# Reading a nanobody interface on the RelE toxin from Parcubacteria group

## The surface the binder covers

The target is the addiction module toxin RelE from Parcubacteria group, and the binder is a nanobody. The covered surface is centred on a helix whose exposed face mixes small alanines with longer greasy side chains, edged by charged residues. The start of the chain, part of a strand and a second helix complete the site.

Structures and outcomes alike are computed: each trial reports a predicted shift in binding, and nothing here was measured. Residues are numbered sequentially along each chain, so the nanobody numbers follow no antibody scheme.

Target sequence: MNMLNVVYYVRSADGISPIKEDLEKIKKDSIKAKIKAAIAHVAERNGRASYVISKNIRGFHFSEIRIKFPRNLYRVLYFIWRDRKLILLHMFVKQEGEETPVKELSAAEKRYADFISHANSY

Starting nanobody: QVQLQESGGGLVQPGGSLRLSCTASESLLRLYSMGWYRQISGKERELVARISIYFDFTDYSDSVKGRFTITRDNTKNTVYLQMNSLKRGDTAVYYCNARVFIGWDVSEIWGQGTQVTVSS

In silico complex, binder last:
């Protein structure tokens, strides 16, 4: 099976993964399953899924996976590490018609920088 | 544990058609993809077709594009491979494959295989 290894970002300060905690708080199993399936699909395509589900974010070191539901859009921010790992940084949900909050991109960028500071522990 | 049951193999003449079925013991909504691989005698197992359970993504090897179609029926926990315009080179054992989550990890489940023989 040729796919990227999916890995959660963890904070250098305490070893806790905020994105893993956010994912586990999702109560509806069908939502979790679709998000997992989207992540797996991107991992199977070495981070190069169609623009419908995944695209690069201009100006950042990470990309997004988009998981559409009737009224919500889940976005999972990730990057590829050394062509072997798909690092999950941040997840957020937006309602239909909402603009992407700059704070979500800033949070993911801080997590990316923290990852780089302790990448050997991955 | 998910188990896979294949059916639909057999003997067919060149130019003929067969339809393979693969039924999962659990709802397809707990899997993220299913597909078929084949092993031609003397060769390694190779992808034939794969379908996403939650999206409209399919993947085909170049050698079967335009001739084979993979579909799913979530109400029957079943994935089908329609094989048209069969050639002698399609003779192989066809294995159903499922990719499933165990927690957040990915695992593969394989069927027992079904023989497809294209011969006059």
């Amino acid at each position: 099976m040729n796919m990227l290894n999916v890995v959660y970002y963890v904070r250098s300060a305490d070893g806790i993964s905020p994105i893993k905690e956010d994912l586990e708080k999702i109560k509806k199993d069908s939502i979790k399953a679709k998000i997992k399936a989207a992540i797996a699909h991107v991992a199977e395509r070495n981070g190069r899924a169609s623009y419908v589900i995944s695209k690069n974010i201009r100006g950042f070191h990470f990309s997004e996976i988009r998981i559409k539901f009737p009224r919500n859009l889940y976005r999972v921010l990730y990057f590829i590490w050394r062509d072997r790992k798909l690092i999950l940084l941040h997840m957020f949900v937006k309602q239909e018609g909402e603009e992407t909050p700059v704070k979500e991109l800033s949070a993911a960028e801080k997590r990316y920088a923290d990852f780089i500071s302790h990448a050997n522990s991955y | 544990q998910v188990q896979l049951q294949e059916s639909g193999g057999g003997l067919v003449q060149p130019g003929g058609s067969l339809r393979l079925s693969c039924t999962a013991s659990e709802s397809l909504l707990r899997l993220y993809s299913m597909g078929w691989y084949r092993q031609i005698s003397g060769k390694e197992r190779e992808l034939v077709a794969r379908i996403s359970i939650y999206f409209d993504f399919t993947d085909y090897s170049d050698s079967v594009k335009g001739r084979f179609t993979i579909t799913r029926d979530n109400t029957k926990n079943t994935v089908y491979l329609q094989m048209n315009s069969l050639k002698r080179g399609d003779t192989a054992v066809y294995y159903c494959n499922a990719r499933v989550f165990i927690g957040w990890d990915v695992s593969e489940i394989w069927g027992q295989g079904t023989q497809v023989t294209v011969s006059s």

On the target, A33, A37 and A40 lie along the main helix, with K36, H41, E44 and R45 around them. M1 and M3 belong to the chain start, Y8 to the strand, and K20 and L23 to the second helix. In the starting model, the nanobody's CDR1 and CDR2 lie over the main helix, while CDR3 reaches from E44 and the chain start across to Y8 and L23. Each trial below alters the best design so far and is compared with it.

## The chain start and the E44 corner

Trial 1 makes one change, E to G at position 108, late in CDR3. The binder's E108 rests against the target's M1. Predicted binding is reduced, plainly though not drastically, and the starting design stays in place. The model of the variant is too uncertain to read new contacts from. A likely reason is that glycine has no side chain with which to cover M1.

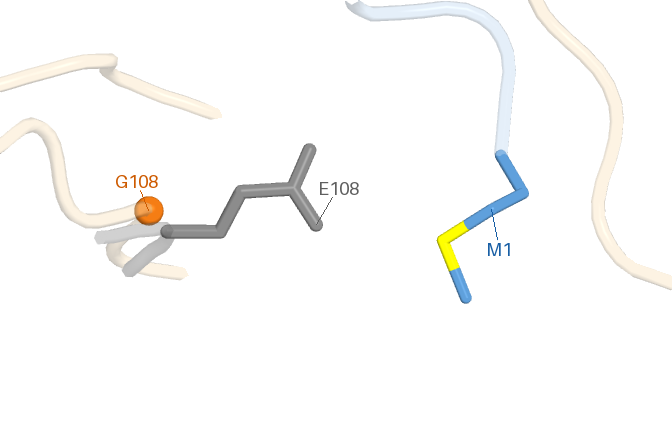
Binder change E108G beside target residue M1, with the old side chain in gray, the new one in orange and the target in blue. The close-ups each come from a single predicted structure, whose polar contacts are dashed; the discussion ignores those that don't recur across predictions.

Trial 2 pairs Y to R at position 32 in CDR1 with D to A at position 59 in CDR2. The binder's Y32 lies over A37 and A40 and hydrogen-bonds to E44; D59 sits loosely near R45. The pair is predicted to be very harmful, and it is dropped. No reliable placement emerges for either new residue. Arginine could in principle pair with E44, but it gives up an aromatic ring beside the alanines, and the second change removes a negative charge near R45. Either loss could matter, and the trial cannot separate them.

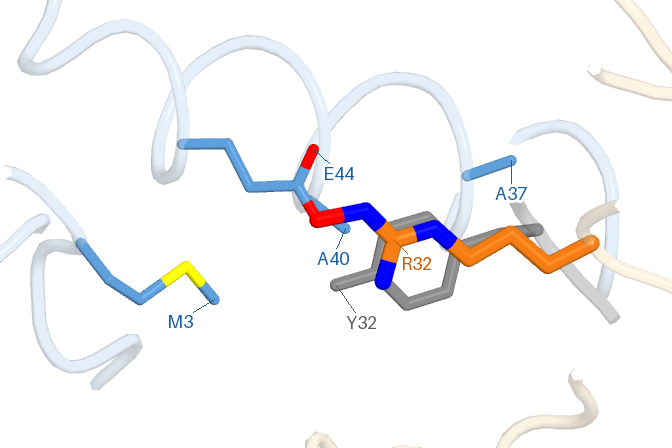
Binder change Y32R near target residues M3, A37, A40 and E44.

## The CDR3 ridge over the main helix

Trial 3 enlarges two CDR3 side chains together: F to W at position 101 and V to F at position 106. Before the change, F101 covers K36, A37 and A40 on the target, while V106 meets only M3. Predicted affinity rises by a large margin, and both changes are carried forward. W101 now lies against A33 and K36, and F106 reaches M3, K36, I39 and A40. The probable gain is broader aromatic cover over a greasy patch, most visibly at position 106, though the pair was never split to show which change matters more.

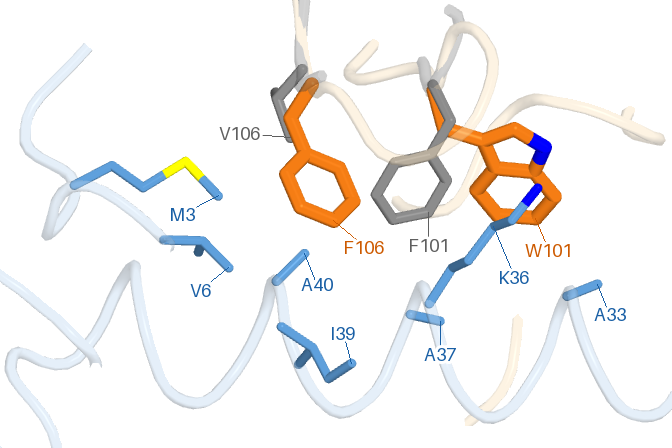
Binder changes F101W and V106F over target residues M3, V6, A33, K36, A37, I39 and A40.

## CDR1 against E44

Trial 4 returns to position 32, this time with Y to F. In the best design so far, Y32 lies on A37 and A40 and hydrogen-bonds to E44. The change removes only the hydroxyl group. It is predicted to improve binding, a plain gain, and is kept. F32 now touches M3, A40 and E44. Around it, the binder's S33 forms a hydrogen bond to E44 and R50 forms a salt bridge with it, while D59 loses a salt bridge with R45. One reading is that E44 is still well satisfied by polar and positive partners, leaving position 32 free to be purely greasy.

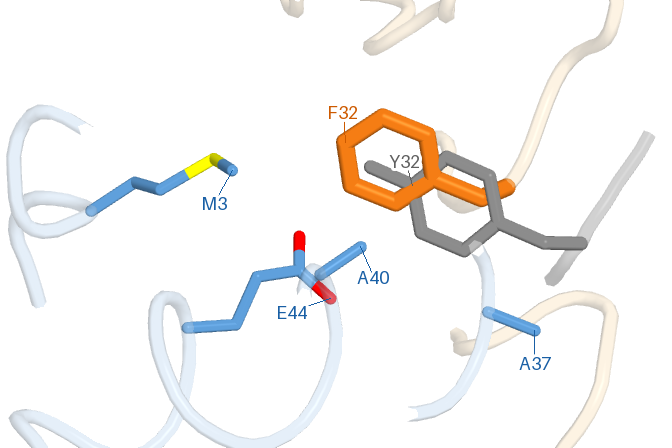
Binder change Y32F near target residues M3, A37, A40 and E44.

## CDR2 over A37, and the far side of the site

Trial 5 changes Y to H at position 54 in CDR2, where the tyrosine lies against the target's A37. The variant ranks lower, by a plain margin, and is set aside. H54 still touches A37, but W101 slides from A33 and A37 toward I39 and A40, and W104 loses its contact with Y8. Histidine's smaller, more polar ring may simply suit an alanine surface less well.

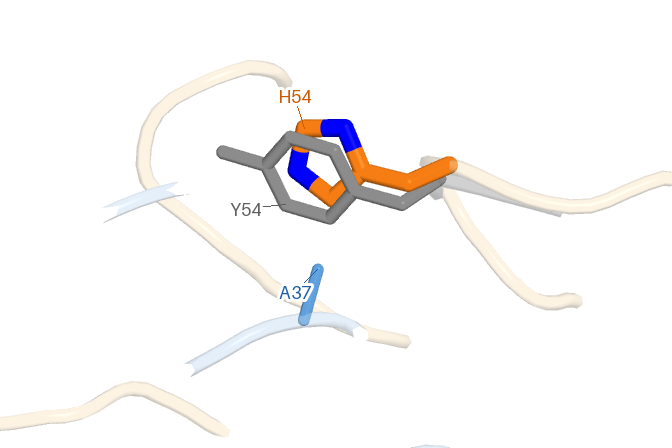
Binder change Y54H beside target residue A37.

Trial 6 combines F to S at position 57 in CDR2 with F to M at position 106 in CDR3. F57 covers H41 and R45; F106 spans M3, V6, I39 and A40. Predicted affinity falls sharply, and neither change is retained. S57 has no lasting contact with the target, M106 keeps only M3 and A40, and the whole binder shifts. The likely cost is lost aromatic surface, but this trial cannot say at which of the two positions it counts most.

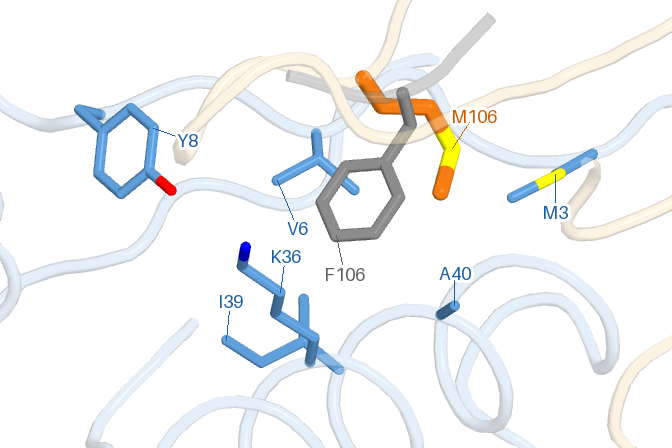
Binder change F106M near target residues M3, V6, Y8, K36, I39 and A40.

Trial 7 stays in CDR3, with V to N at position 100 and D to E at position 105. V100 has no lasting contact with the target, and D105 only grazes K20. Together the changes are predicted to impair binding, a plain loss, so the best design so far stands. The longer E105 does form a salt bridge with K20, while N100 still touches nothing. W101 again moves toward I39 and A40, and W104 leaves Y8. The new charge pair evidently does not make up for whatever is lost, and the contacts do not show which change is to blame.

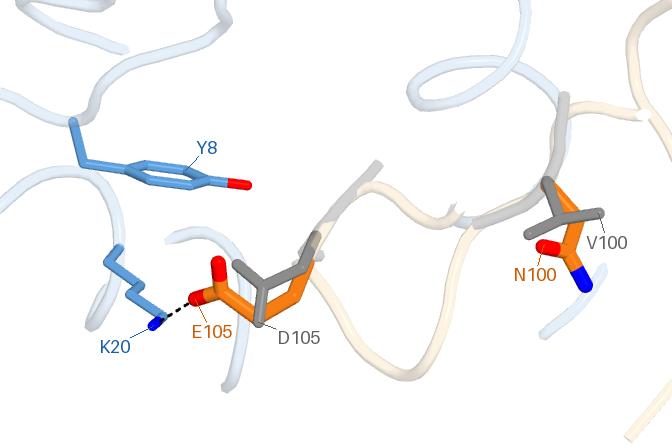
Binder changes V100N and D105E near target residues Y8 and K20.

## CDR1 behind the contact surface

Trial 8 changes R to N at position 30 in CDR1, where the arginine makes only a passing contact with the target's A33. Predicted binding is much reduced, and R30 is kept. N30 has an equally slight contact, now with K36. W101 shifts away from A33 and A37, and F106 loses I39. Nothing at position 30 itself accounts for so large a drop.

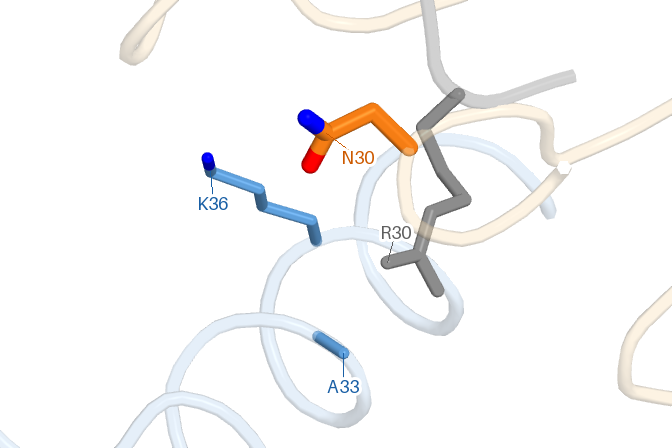
Binder change R30N near target residues A33 and K36.

Trial 9 changes L to F at position 28, also in CDR1, where the leucine has no lasting contact with the target. This too is predicted to be very harmful, and it goes no further. F28 also stays clear of the target, while W101 and F106 lose some of their cover on the helix. A bulkier ring might disturb how the loop is supported from within, but the contacts cannot confirm that.

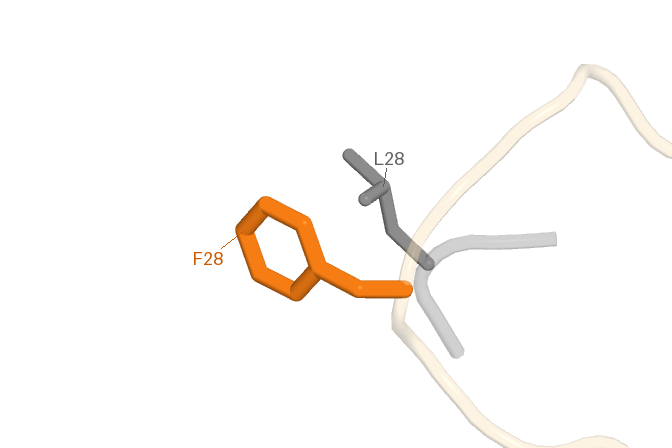
Binder change L28F, with no target residue close enough to be drawn.

## CDR2 at H41 and R45

Trial 10 takes F to S at position 57 on its own. The phenylalanine covers H41 and R45 on the target. Even alone, the change makes predicted affinity fall by a large margin, and F57 remains. S57 hydrogen-bonds to R45 but no longer covers H41. The small polar side chain probably cannot replace the surface that the aromatic ring provided.

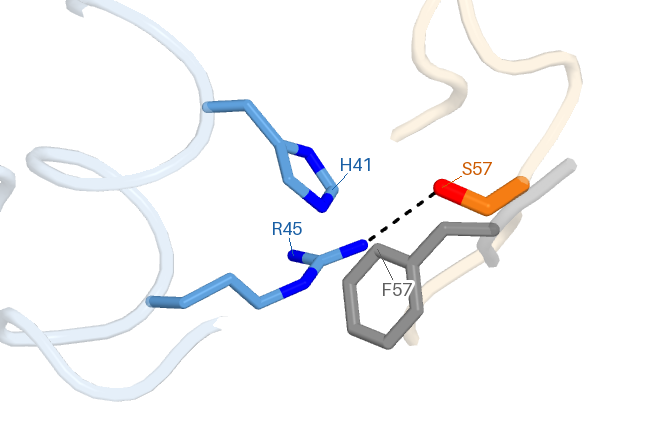
Binder change F57S near target residues H41 and R45.

Trial 11 joins R to N at position 30 with F to E at position 57. The starting contacts are the same as before: a passing touch on A33 from R30, and cover over H41 and R45 from F57. The double change ranks far lower and is discarded. N30 has no lasting contact, and E57 only brushes H41, with no salt bridge to the nearby R45. Losing the ring at position 57 is a plausible part of the cost, but R30N is predicted to be very harmful by itself, so the glutamate cannot be judged separately.

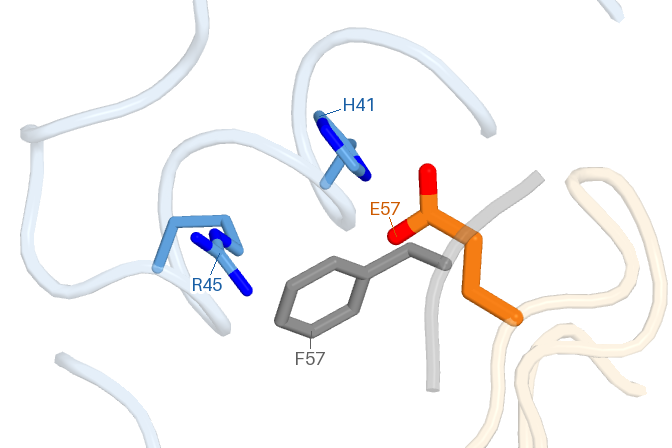
Binder change F57E near target residues H41 and R45.

## CDR2 between E44 and I53

Trial 12 changes R to D at position 50 and F to Q at position 55, both in CDR2. R50 holds a salt bridge with the target's E44, and F55 covers A37, A38, H41 and I53. Predicted binding is drastically reduced, and the best design so far is unchanged. The binder settles in a shifted position: D50 lies loosely near M3, Q55 only grazes E44, and S33 loses its hydrogen bond to E44. Swapping a positive charge for a negative one near E44 is an obvious suspect, but the loss of F55's greasy ring may contribute just as much.

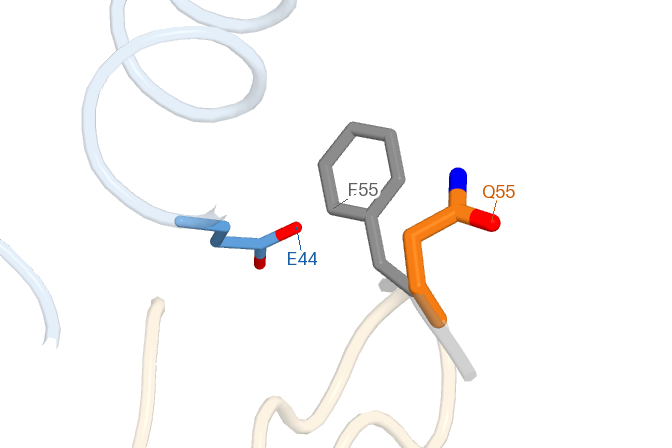
Binder change F55Q near target residue E44, with the old binder laid onto the new pose.

Trial 13 changes Y to F at position 54, removing just the hydroxyl from the ring that lies on A37. The change is predicted to be harmful, and strongly so; Y54 stays. F54 still rests on A37, while W101 moves off A33 and A37 and F106 loses I39. No hydrogen bond from Y54 to the target was seen beforehand, so the contacts leave the size of this loss unexplained.

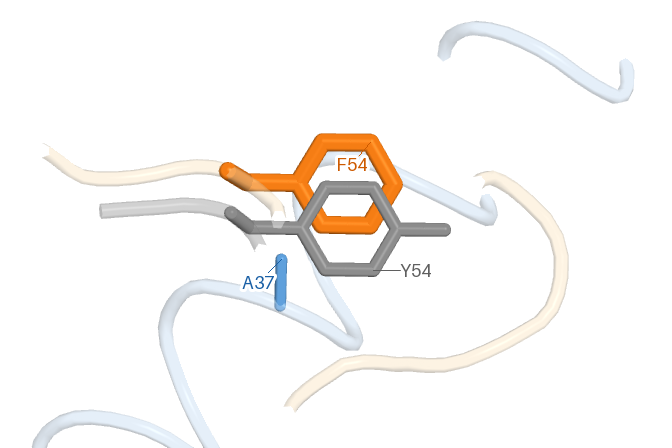
Binder change Y54F beside target residue A37.

Trial 14 pairs F to L at position 55 with W to Y at position 104 in CDR3. F55 covers A37, A38, H41 and I53. W104 lies among Y8, L23, K32, I35 and K36, and its backbone hydrogen-bonds to Y8. The pair ranks far lower and is rejected. The model gives no dependable placement for either residue. Both changes shrink a large aromatic side chain, which may leave the surface less well filled, but their effects cannot be told apart.

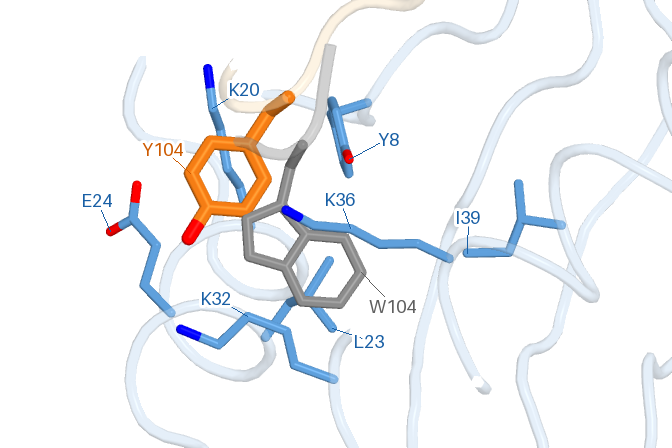
Binder change W104Y near target residues Y8, K20, L23, E24, K32, K36 and I39.

Trial 15 puts leucine at two neighbouring CDR2 positions, Y to L at 54 and F to L at 55. Y54 lies on A37, and F55 spans A37, A38, H41 and I53. Predicted affinity drops heavily, and both aromatics are retained. L54 keeps A37, but L55 holds only A37 and H41, and W104 gives up Y8 for E24. Leucine is greasy too, so the likely shortfall is in the size or aromatic character of the side chains, not in their polarity.

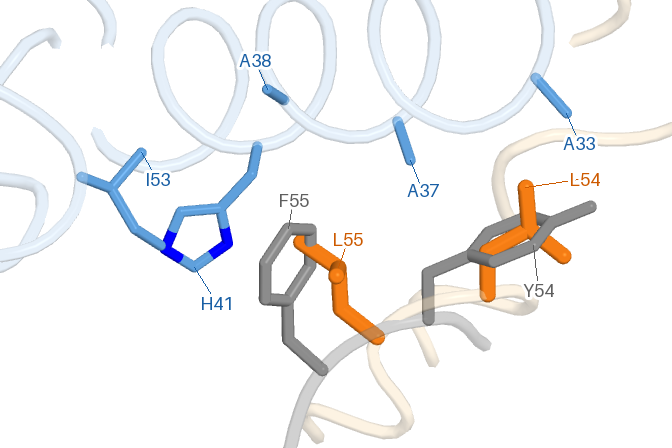
Binder changes Y54L and F55L near target residues A33, A37, A38, H41 and I53.

Trial 16 combines S to D at position 33 in CDR1 with F to Y at position 55. S33 hydrogen-bonds to E44, and F55 has the same broad cover as before. The result is predicted to impair binding, plainly but less severely than the leucine pair, and it is not adopted. Y55 keeps much of the helix and gains a hydrogen bond to the backbone of K34, yet D33 loses E44 and the binder shifts. Repulsion between two acids, D33 and E44, is a reasonable suspicion, though Y55 has not been tested alone.

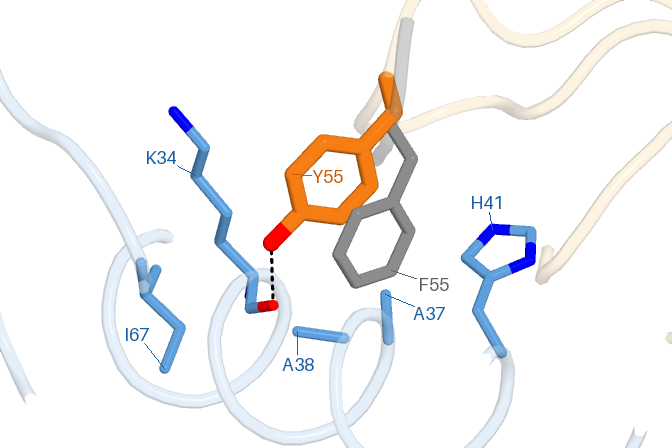
Binder change F55Y near target residues K34, A37, A38, H41 and I67, with the old binder laid onto the new pose.

## Once more at R45

Trial 17 joins R to H at position 30 with F to Y at position 57. R30 only skims A33, and F57 covers H41 and R45. Predicted binding is reduced by a plain margin, and the best design so far is left as it was. Y57 stays against R45 and hydrogen-bonds to it but loses H41; H30 lightly touches K36, and R50 no longer pairs with E44. The bond to R45 may not repay the lost cover and charge pairing, though the share owed to each change is unknown.

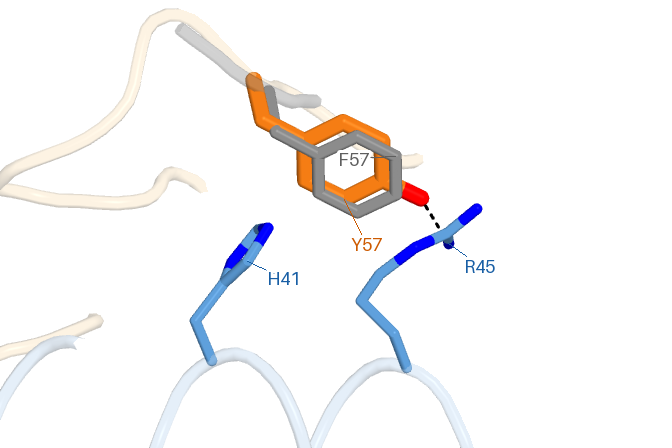
Binder change F57Y near target residues H41 and R45.

The overall best is therefore the design from trial 4, carrying Y32F, F101W and V106F. It is predicted to bind far better than the starting nanobody, with moderate confidence in its modelled interface.

Final nanobody: QVQLQESGGGLVQPGGSLRLSCTASESLLRLFSMGWYRQISGKERELVARISIYFDFTDYSDSVKGRFTITRDNTKNTVYLQMNSLKRGDTAVYYCNARVWIGWDFSEIWGQGTQVTVSS

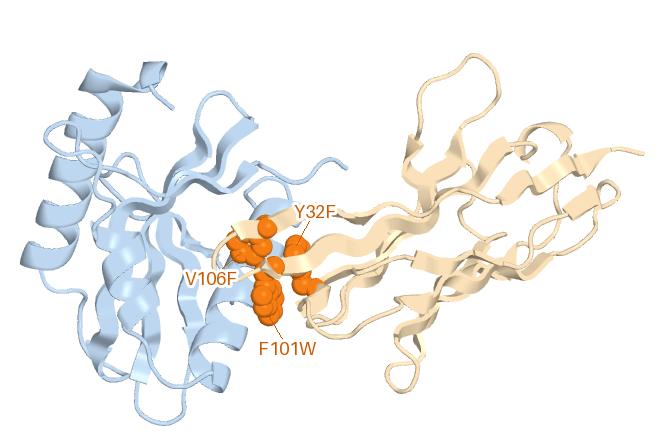
The whole final complex, with the target in pale blue, the binder in pale orange and the side chains that differ from the start as orange spheres.

## What this target wants from a binder

The predictions favor broad aromatic cover along the main helix. In CDR3, W101 and F106 belong together on present evidence: they lie over A33, K36, A37, I39 and A40, with F106 also reaching M3 and V6. W104 fills the region between Y8, L23 and K36, and the one trial that shrinks it fares badly, though F55 changed at the same time.

In CDR2, position 54 favors tyrosine over histidine or phenylalanine, for reasons the contacts do not reveal. Position 57 favors phenylalanine: serine alone is predicted to be very harmful, and the tyrosine and glutamate variants also lose ground, each alongside a change at position 30. Position 55 appears to want a large aromatic, but every test there included a second change.

E44 calls for polar or positive partners. S33, R50 and R99 supply them, so acids at positions 33 and 50 look unwise, although neither was tested alone. Position 32, next to them, does better in prediction with phenylalanine than with tyrosine.

Two cautions complete the picture. A new polar contact is a poor trade for lost aromatic cover, as S57 shows. And residues with little or no target contact are not free to vary: the predictions favor keeping L28 and R30, even though the interface does not explain why. At the edge, E108 is favored over glycine beside M1.